Researcher: The target is a DUF4625 domain-containing protein from Hyunsoonleella, and the site spans strands and neighbouring loops. The binder is a nanobody, numbered sequentially rather than by an antibody scheme.

Target sequence: MMSLKFITPLFLFILLFTHCANDDMPEEAVEIRLSNVSQFDYKNITVNSTNFEDLEAGKTSTYKTFDLAYRYGFVELEIDGATYTIQPIDYVGETPLKKGKYTYQIDANDSMEQYGKLILIFVED

Starting nanobody: QVQLVESGGGLVQAGGSLRLSCAASGSSISSYHMGWYRQAPGKQREVVATSTTSGRTNYADSVKGRFTISRDNDKNTVDLQMNNLKPEDTADYYCRAAGNDEWRGYLDYWGQGTQVTVSS

A model of the two together, with the target as the first chain:
Amino acid sequence: MMSLKFITPLFLFILLFTHCANDDMPEEAVEIRLSNVSQFDYKNITVNSTNFEDLEAGKTSTYKTFDLAYRYGFVELEIDGATYTIQPIDYVGETPLKKGKYTYQIDANDSMEQYGKLILIFVED
Amino acid sequence: QVQLVESGGGLVQAGGSLRLSCAASGSSISSYHMGWYRQAPGKQREVVATSTTSGRTNYADSVKGRFTISRDNDKNTVDLQMNNLKPEDTADYYCRAAGNDEWRGYLDYWGQGTQVTVSS
Repeated sequence: MMSLKFITPLFLFILLFTHCANDDMPEEAVEIRLSNVSQFDYKNITVNSTNFEDLEAGKTSTYKTFDLAYRYGFVELEIDGATYTIQPIDYVGETPLKKGKYTYQIDANDSMEQYGKLILIFVED
Repeated sequence: QVQLVESGGGLVQAGGSLRLSCAASGSSISSYHMGWYRQAPGKQREVVATSTTSGRTNYADSVKGRFTISRDNDKNTVDLQMNNLKPEDTADYYCRAAGNDEWRGYLDYWGQGTQVTVSS
């Protein structure tokens, strides 16, 4: 039984082919900005894995690019030194956002509960 | 689950007034971000007026000074008073409620709409 050099060229060729396919441009990007529609200033803002600038009450951020996003997502920020979070359980039944510009408007209610204060309003720009 | 039912649409002459009402059921609106949106034929849906959970209001520039959003937490309603109506206000008007569910983190509800037609 000869496990000779015949297999090695095939595996190398497959690996090279997959590397070329993975270098394509991210021009189909999803752009999301934040809008603080609350009366509170937001600090230390994270959306999914992306950091945003601090955002005073009534202000809107710049757009940031996401490889994958949905009409809602993970949001974490601070109000008056306390941390508040939107934590999706999953995205079952949701379709990824297509290329375009979107706004996550973030409101804040009077709850002091970490997972109960923030409200996301999804907007297509 | 929140259900939203709009009412009060109809035909009105330019310069006239209408009051739209959004009746919510299934949950109190007191913890919801509420809004009125409109869509004219062939156009994208646009925001008209919003009421934040803290009671702050915002208006599209095209309706400032003419339209007033108000919420009544006791009646579980959100109304839109529309004064000095113009033909360009002709659209389907939709109520929206955005909320937080500690289990899902995201809630977004829309009504079926009410038609407003403003004749010149």

Modeller: Every structure and outcome here comes from computation, with nothing measured in an assay.

Researcher: The first nanobody mutant changes threonine 52 to serine and arginine 56 to isoleucine in CDR2, plus asparagine 100 to glutamine and tryptophan 103 to aspartate in CDR3. What happens?

Modeller: Originally, Thr52 meets target Asp107, Arg56 target Ser38 and Gln39, and Asn100 target Gly116 and Leu118; Trp103 grazes target Ile89. Predicted binding is greatly improved, making this the current lead. Ser52 hydrogen-bonds to target Val37's backbone, Ile56 rests against target Val37 and Ser38, Gln100 keeps the same neighbours, and Asp103 has no stable partner. Engaging Val37 may help, but no substitution is isolated.

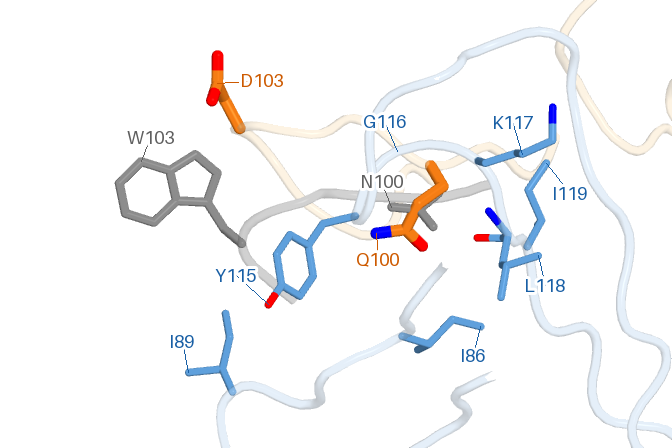
Asparagine 100 to glutamine and tryptophan 103 to aspartate, old side chains gray and new orange, with target Ile89, Gly116 and Leu118 in blue. In every panel, a dashed line is a polar contact in that particular model; the description keeps to bonds found in a majority of the models.

Researcher: What about histidine 33 to valine in CDR1, with serine 52 to lysine, threonine 53 to methionine and glutamine 100 to lysine?

Modeller: Besides the Ser52 and Gln100 contacts, His33 hydrogen-bonds to target Gln105, and Thr53 to target Asp107 and Ala108. Predicted affinity falls sharply. No reliable pose emerges, perhaps because valine and methionine cannot replace those polar side chains.

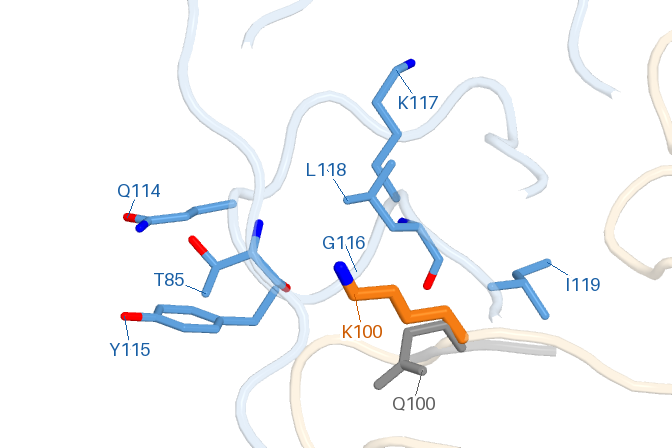
Glutamine 100 to lysine, overlaid on the lead's pose beside target Gly116 and Leu118.

Researcher: And threonine 53 to valine, serine 54 to lysine, aspartate 101 to asparagine and glutamate 102 to aspartate?

Modeller: Thr53 holds target Asp107 and Ser54 touches target Gln39. Asp101 skims target Tyr115 and Gly116, whose backbones Glu102 hydrogen-bonds. This mutant comes out far behind in the prediction, its placement uncertain. Valine lacks threonine's hydroxyl, one possible cause among several.

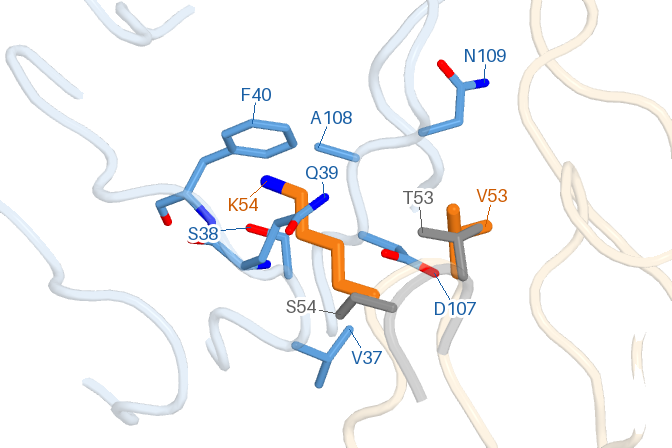
Threonine 53 to valine and serine 54 to lysine, overlaid near target Gln39 and Asp107.

Researcher: What does serine 54 to threonine do alone?

Modeller: Ser54 sits against target Gln39. Predicted binding is severely reduced, with no dependable pose. Threonine keeps the hydroxyl, so its extra methyl may crowd the site or distort CDR2.

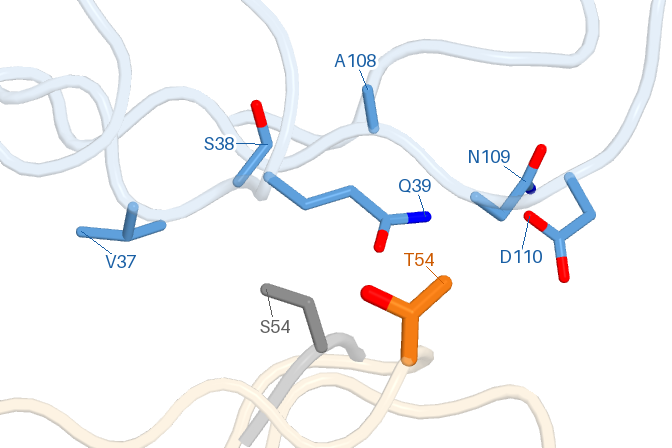
Serine 54 to threonine beside target Ser38 and Gln39.

Researcher: And arginine 104 to alanine?

Modeller: This CDR3 arginine has no lasting target contact. Predicted affinity rises, and the mutant becomes the current lead. Alanine has no stable partner either, so contacts don't explain the gain.

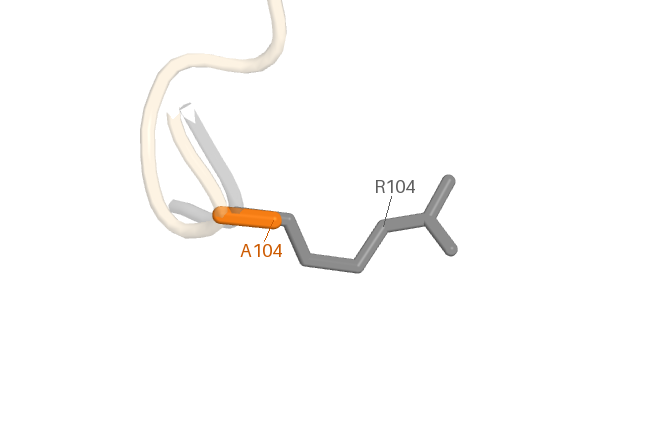
Arginine 104 to alanine, with no target residue close enough to draw.

Researcher: How about serine 52 to glycine with isoleucine 56 to proline?

Modeller: Both existing residues touch target Val37. The pair is expected to hurt badly, and the docking is unresolved. Glycine removes a hydroxyl and proline restricts the backbone; either could unsettle CDR2.

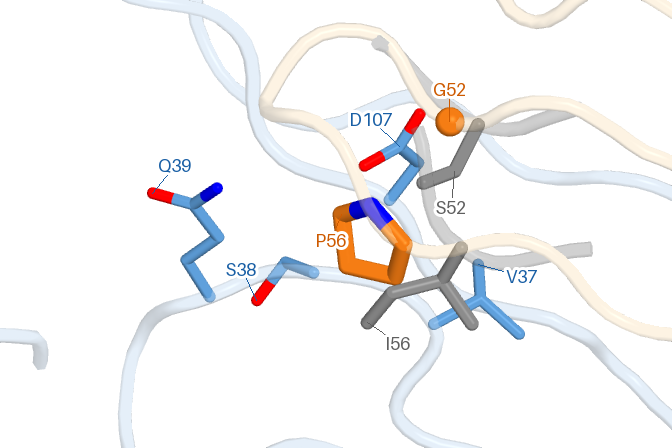
Serine 52 to glycine and isoleucine 56 to proline near target Val37 and Ser38.

Researcher: Take serine 31 to leucine, threonine 53 to isoleucine, serine 54 to arginine and isoleucine 56 to threonine.

Modeller: Ser31, in CDR1, brushes target Asn109 and Ile119; the others meet target Asp107, Gln39 and Val37, respectively. This is a much poorer predicted binder, without a convincing pose. Losing Thr53's hydroxyl or enlarging position 54 could be responsible.

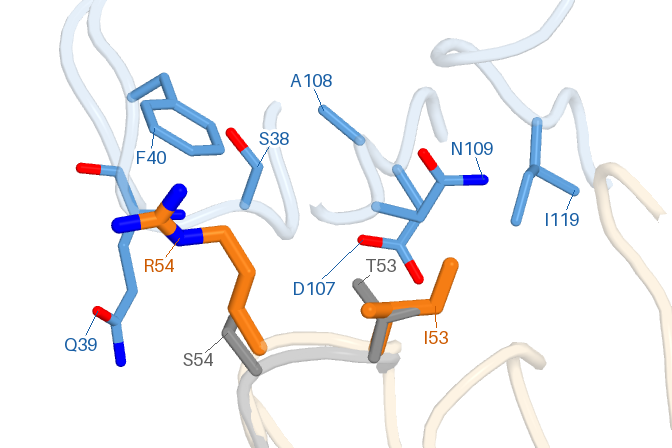
Threonine 53 to isoleucine and serine 54 to arginine, overlaid near target Gln39 and Asp107.

Researcher: What about just aspartate 101 to threonine?

Modeller: Asp101 only skims target Tyr115 and Gly116. Predicted affinity falls steeply. Thr101 gains a backbone-to-backbone hydrogen bond with Gly116, but binder Glu102 loses its hold on Tyr115 and binder Gln100 changes its contacts. Aspartate may therefore matter by positioning its neighbours.

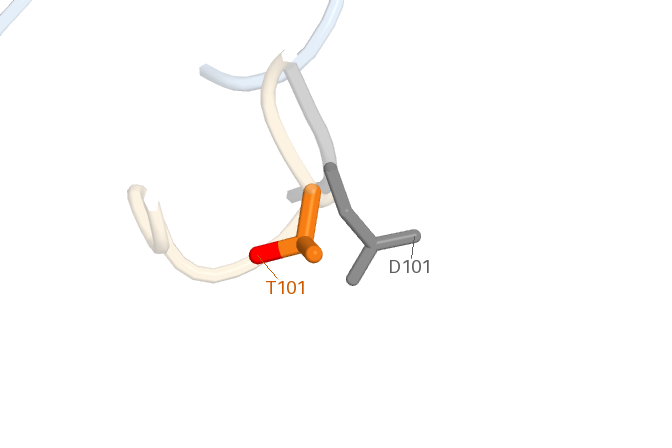
Aspartate 101 to threonine, with no target residue within drawing range.

Researcher: And serine 31 to threonine, serine 52 to aspartate, asparagine 58 to leucine and tyrosine 106 to lysine?

Modeller: Ser31 grazes target Asn109, and Asn58 target Val37 and Gln105. Ser52 bonds to Val37's backbone, and CDR3's Tyr106 to that of target Leu120. Predicted binding is greatly reduced, leaving no trustworthy pose. Possibly Asp52 repels target Asp107, or the tyrosine's bond is missed.

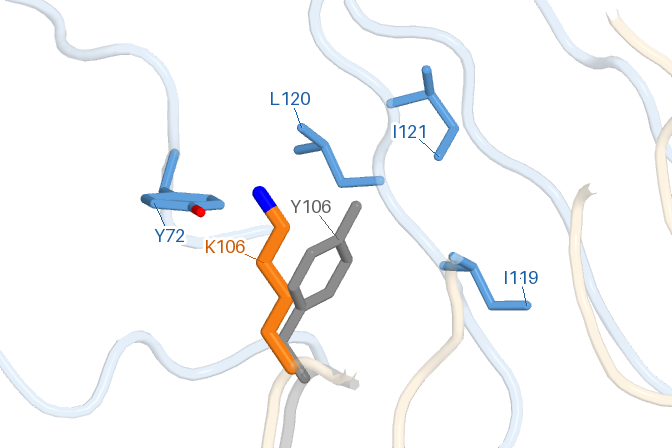
Tyrosine 106 to lysine, overlaid beside target Tyr72 and Leu120.

Researcher: How about isoleucine 56 to threonine with asparagine 58 to tyrosine?

Modeller: Ile56 lies against target Val37 and Ser38, while Asn58 hardly reaches the target. The pair comes out ahead in the prediction and joins the current lead. Binder Thr56 and Ser54 now hydrogen-bond to Val37's backbone, and Tyr58 rests on target Val123. The added bonds or the ring's cover of a hydrophobic side chain could explain it.

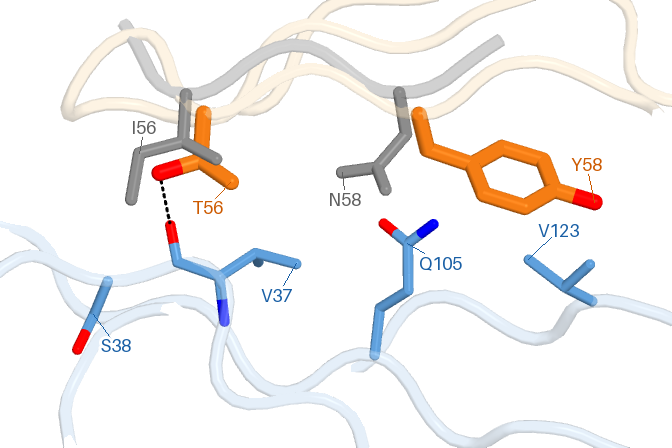
Isoleucine 56 to threonine and asparagine 58 to tyrosine near target Val37 and Val123.

Researcher: What does serine 52 to tyrosine do?

Modeller: Ser52 hydrogen-bonds to target Val37's backbone. The substitution is expected to hurt greatly. No clear pose results, suggesting that a ring cannot fit where serine does.

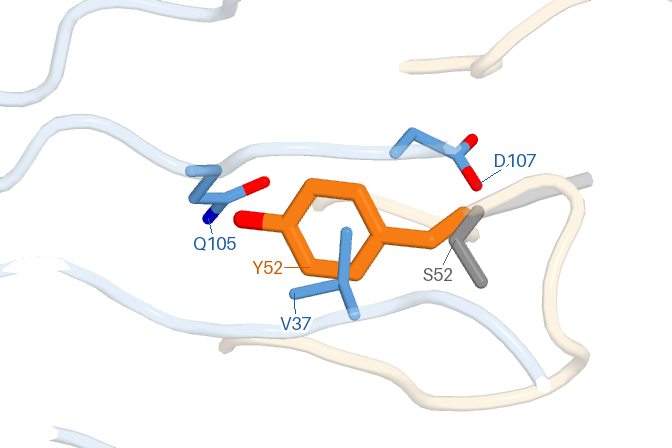
Serine 52 to tyrosine, overlaid near target Val37, Gln105 and Asp107.

Researcher: Consider serine 52 to asparagine, threonine 56 to tryptophan, tyrosine 58 to threonine and glutamate 102 to threonine.

Modeller: Ser52 and Thr56 hold target Val37, Tyr58 target Val123, and Glu102 target Tyr115 and Gly116. The mutant is a far poorer predicted binder. In a shifted pose, Asn52 bonds to target Gln39 and Asp107, Trp56 bonds to target Ser38, Thr58 touches Val37, and Thr102 disengages. Binder Thr53 loses its hydrogen bonds to Asp107, so the new contacts apparently displace more useful ones.

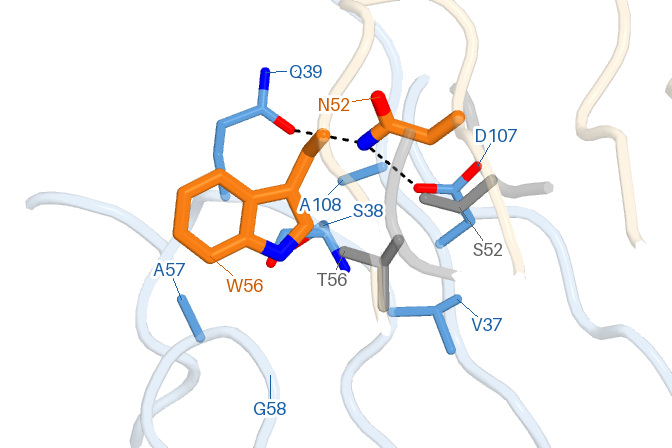
Serine 52 to asparagine and threonine 56 to tryptophan near target Ser38, Gln39 and Asp107.

Researcher: And histidine 33 to tyrosine, threonine 50 to isoleucine, threonine 56 to alanine and glycine 99 to glutamine?

Modeller: His33 and Thr50 hydrogen-bond to target Gln105, Thr56 bonds to target Val37, and Gly99 brushes target Ile119. Predicted affinity falls a long way, and no placement is reliable. Replacing both partners of Gln105 is a plausible cause.

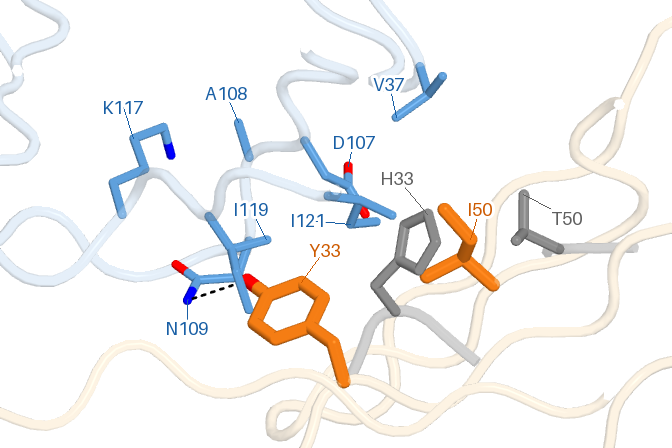
Histidine 33 to tyrosine and threonine 50 to isoleucine near target Asp107 and Ile121.

Researcher: What about alanine 98 to methionine?

Modeller: Ala98, in CDR3, lightly touches target Ile119 and Ile121. Predicted binding is reduced. Methionine settles against Ile121, but binder Gln100 loses its hydrogen bond to target Tyr115, so the added bulk may nudge CDR3 out of position.

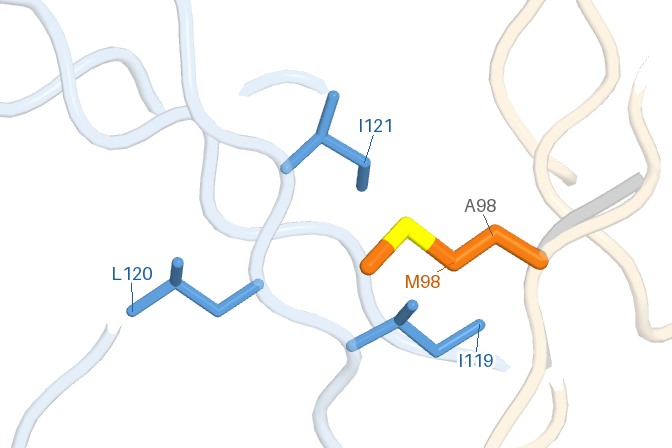
Alanine 98 to methionine beside target Ile119, Leu120 and Ile121.

Researcher: And returning threonine 56 to isoleucine?

Modeller: Thr56 bonds to target Val37's backbone. Predicted binding is essentially unchanged, so the current lead keeps threonine. Isoleucine still touches Val37 without that bond, which suggests binder Tyr58 supplies most of the earlier pair's gain.

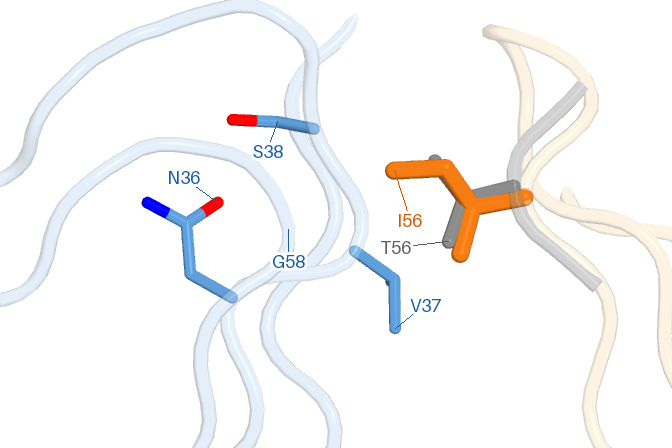
Threonine 56 to isoleucine beside target Val37 and Ser38.

Researcher: How about serine 31 to glutamine with glutamate 102 to tyrosine?

Modeller: Ser31 grazes target Asn109 and Ile119. Glu102 bonds to target Tyr115 and Gly116, close to the like charge of target Glu113. The pair comes out behind in the prediction. Gln31 gains hydrogen bonds to target Asp110, while Tyr102 only touches Glu113. Glutamate's lost bonds probably outweigh those additions and any relief from repulsion.

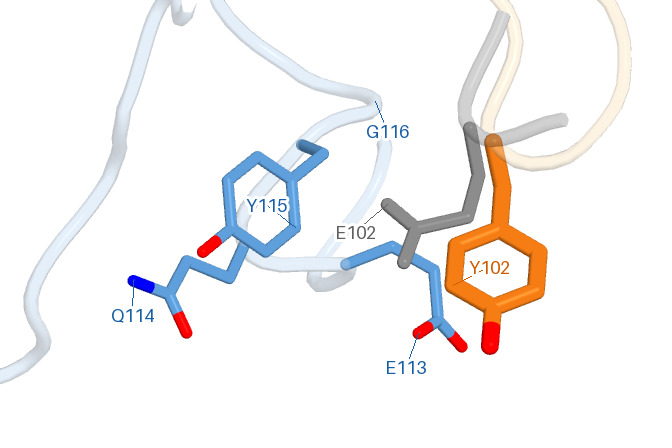
Glutamate 102 to tyrosine near target Glu113, Tyr115 and Gly116.

Researcher: And serine 52 to tyrosine, serine 54 to asparagine, arginine 96 to glutamine and aspartate 101 to asparagine?

Modeller: Both serines bond to target Val37; Arg96 skims target Ile121, and Asp101 target Tyr115 and Gly116. Predicted binding is strongly reduced, with no credible pose. Tyr52 has that effect alone, so the other substitutions cannot be judged.

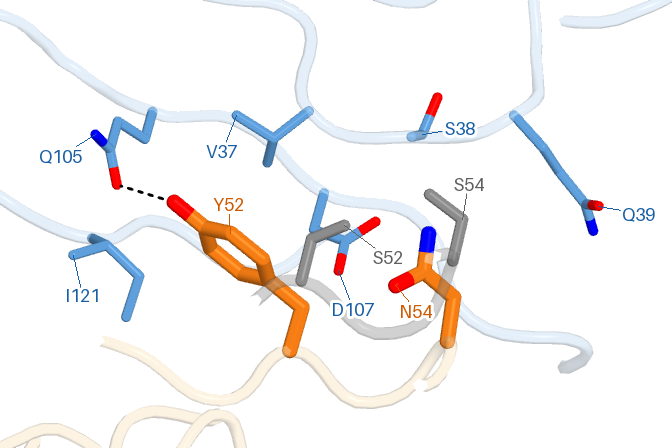
Serine 52 to tyrosine and serine 54 to asparagine near target Val37 and Gln39.

Researcher: Which design is best overall?

Modeller: The current lead, carrying Ser52, Thr56, Tyr58, Gln100, Asp103 and Ala104. It is a far better predicted binder than the starting nanobody, with a confidently modelled interface.

Final sequence: QVQLVESGGGLVQAGGSLRLSCAASGSSISSYHMGWYRQAPGKQREVVATSSTSGTTYYADSVKGRFTISRDNDKNTVDLQMNNLKPEDTADYYCRAAGQDEDAGYLDYWGQGTQVTVSS

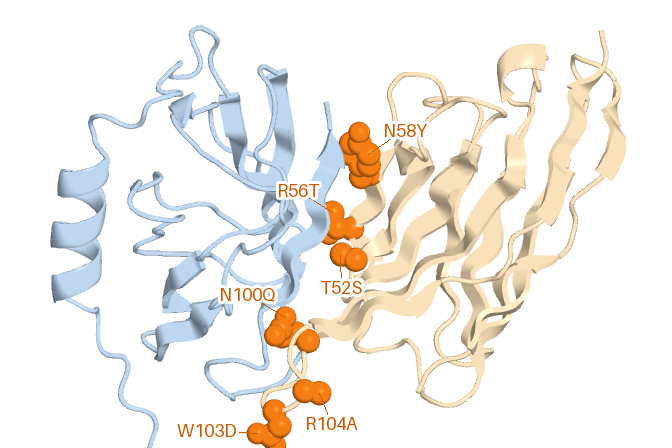
The whole final complex, target pale blue and binder pale orange, with side chains that differ from the start as orange spheres.

Researcher: What does this target want from a binder?

Modeller: The predictions favor small hydroxyl side chains in CDR2, which can hydrogen-bond at close quarters: Ser52 and Ser54 to target Val37's backbone, and Thr53 to target Asp107 and Ala108. Binder position 56 accepts threonine or isoleucine, and position 58 appears to benefit from tyrosine against target Val123. Binder His33 and Thr50 supply polar partners for target Gln105, though neither they nor Thr53 are changed alone.

In CDR3, the favored arrangement has Gln100 and Glu102 bonding to the target backbone around Tyr115, and Tyr106 to target Leu120. Aspartate is preferred over threonine at binder position 101, and alanine over arginine at 104, despite little direct contact.

The predictions argue against extra bulk at binder positions 52, 54 and 98, even one methyl at 54, and against gaining contacts at the expense of the hydrogen bonds made by binder Thr53 and Glu102.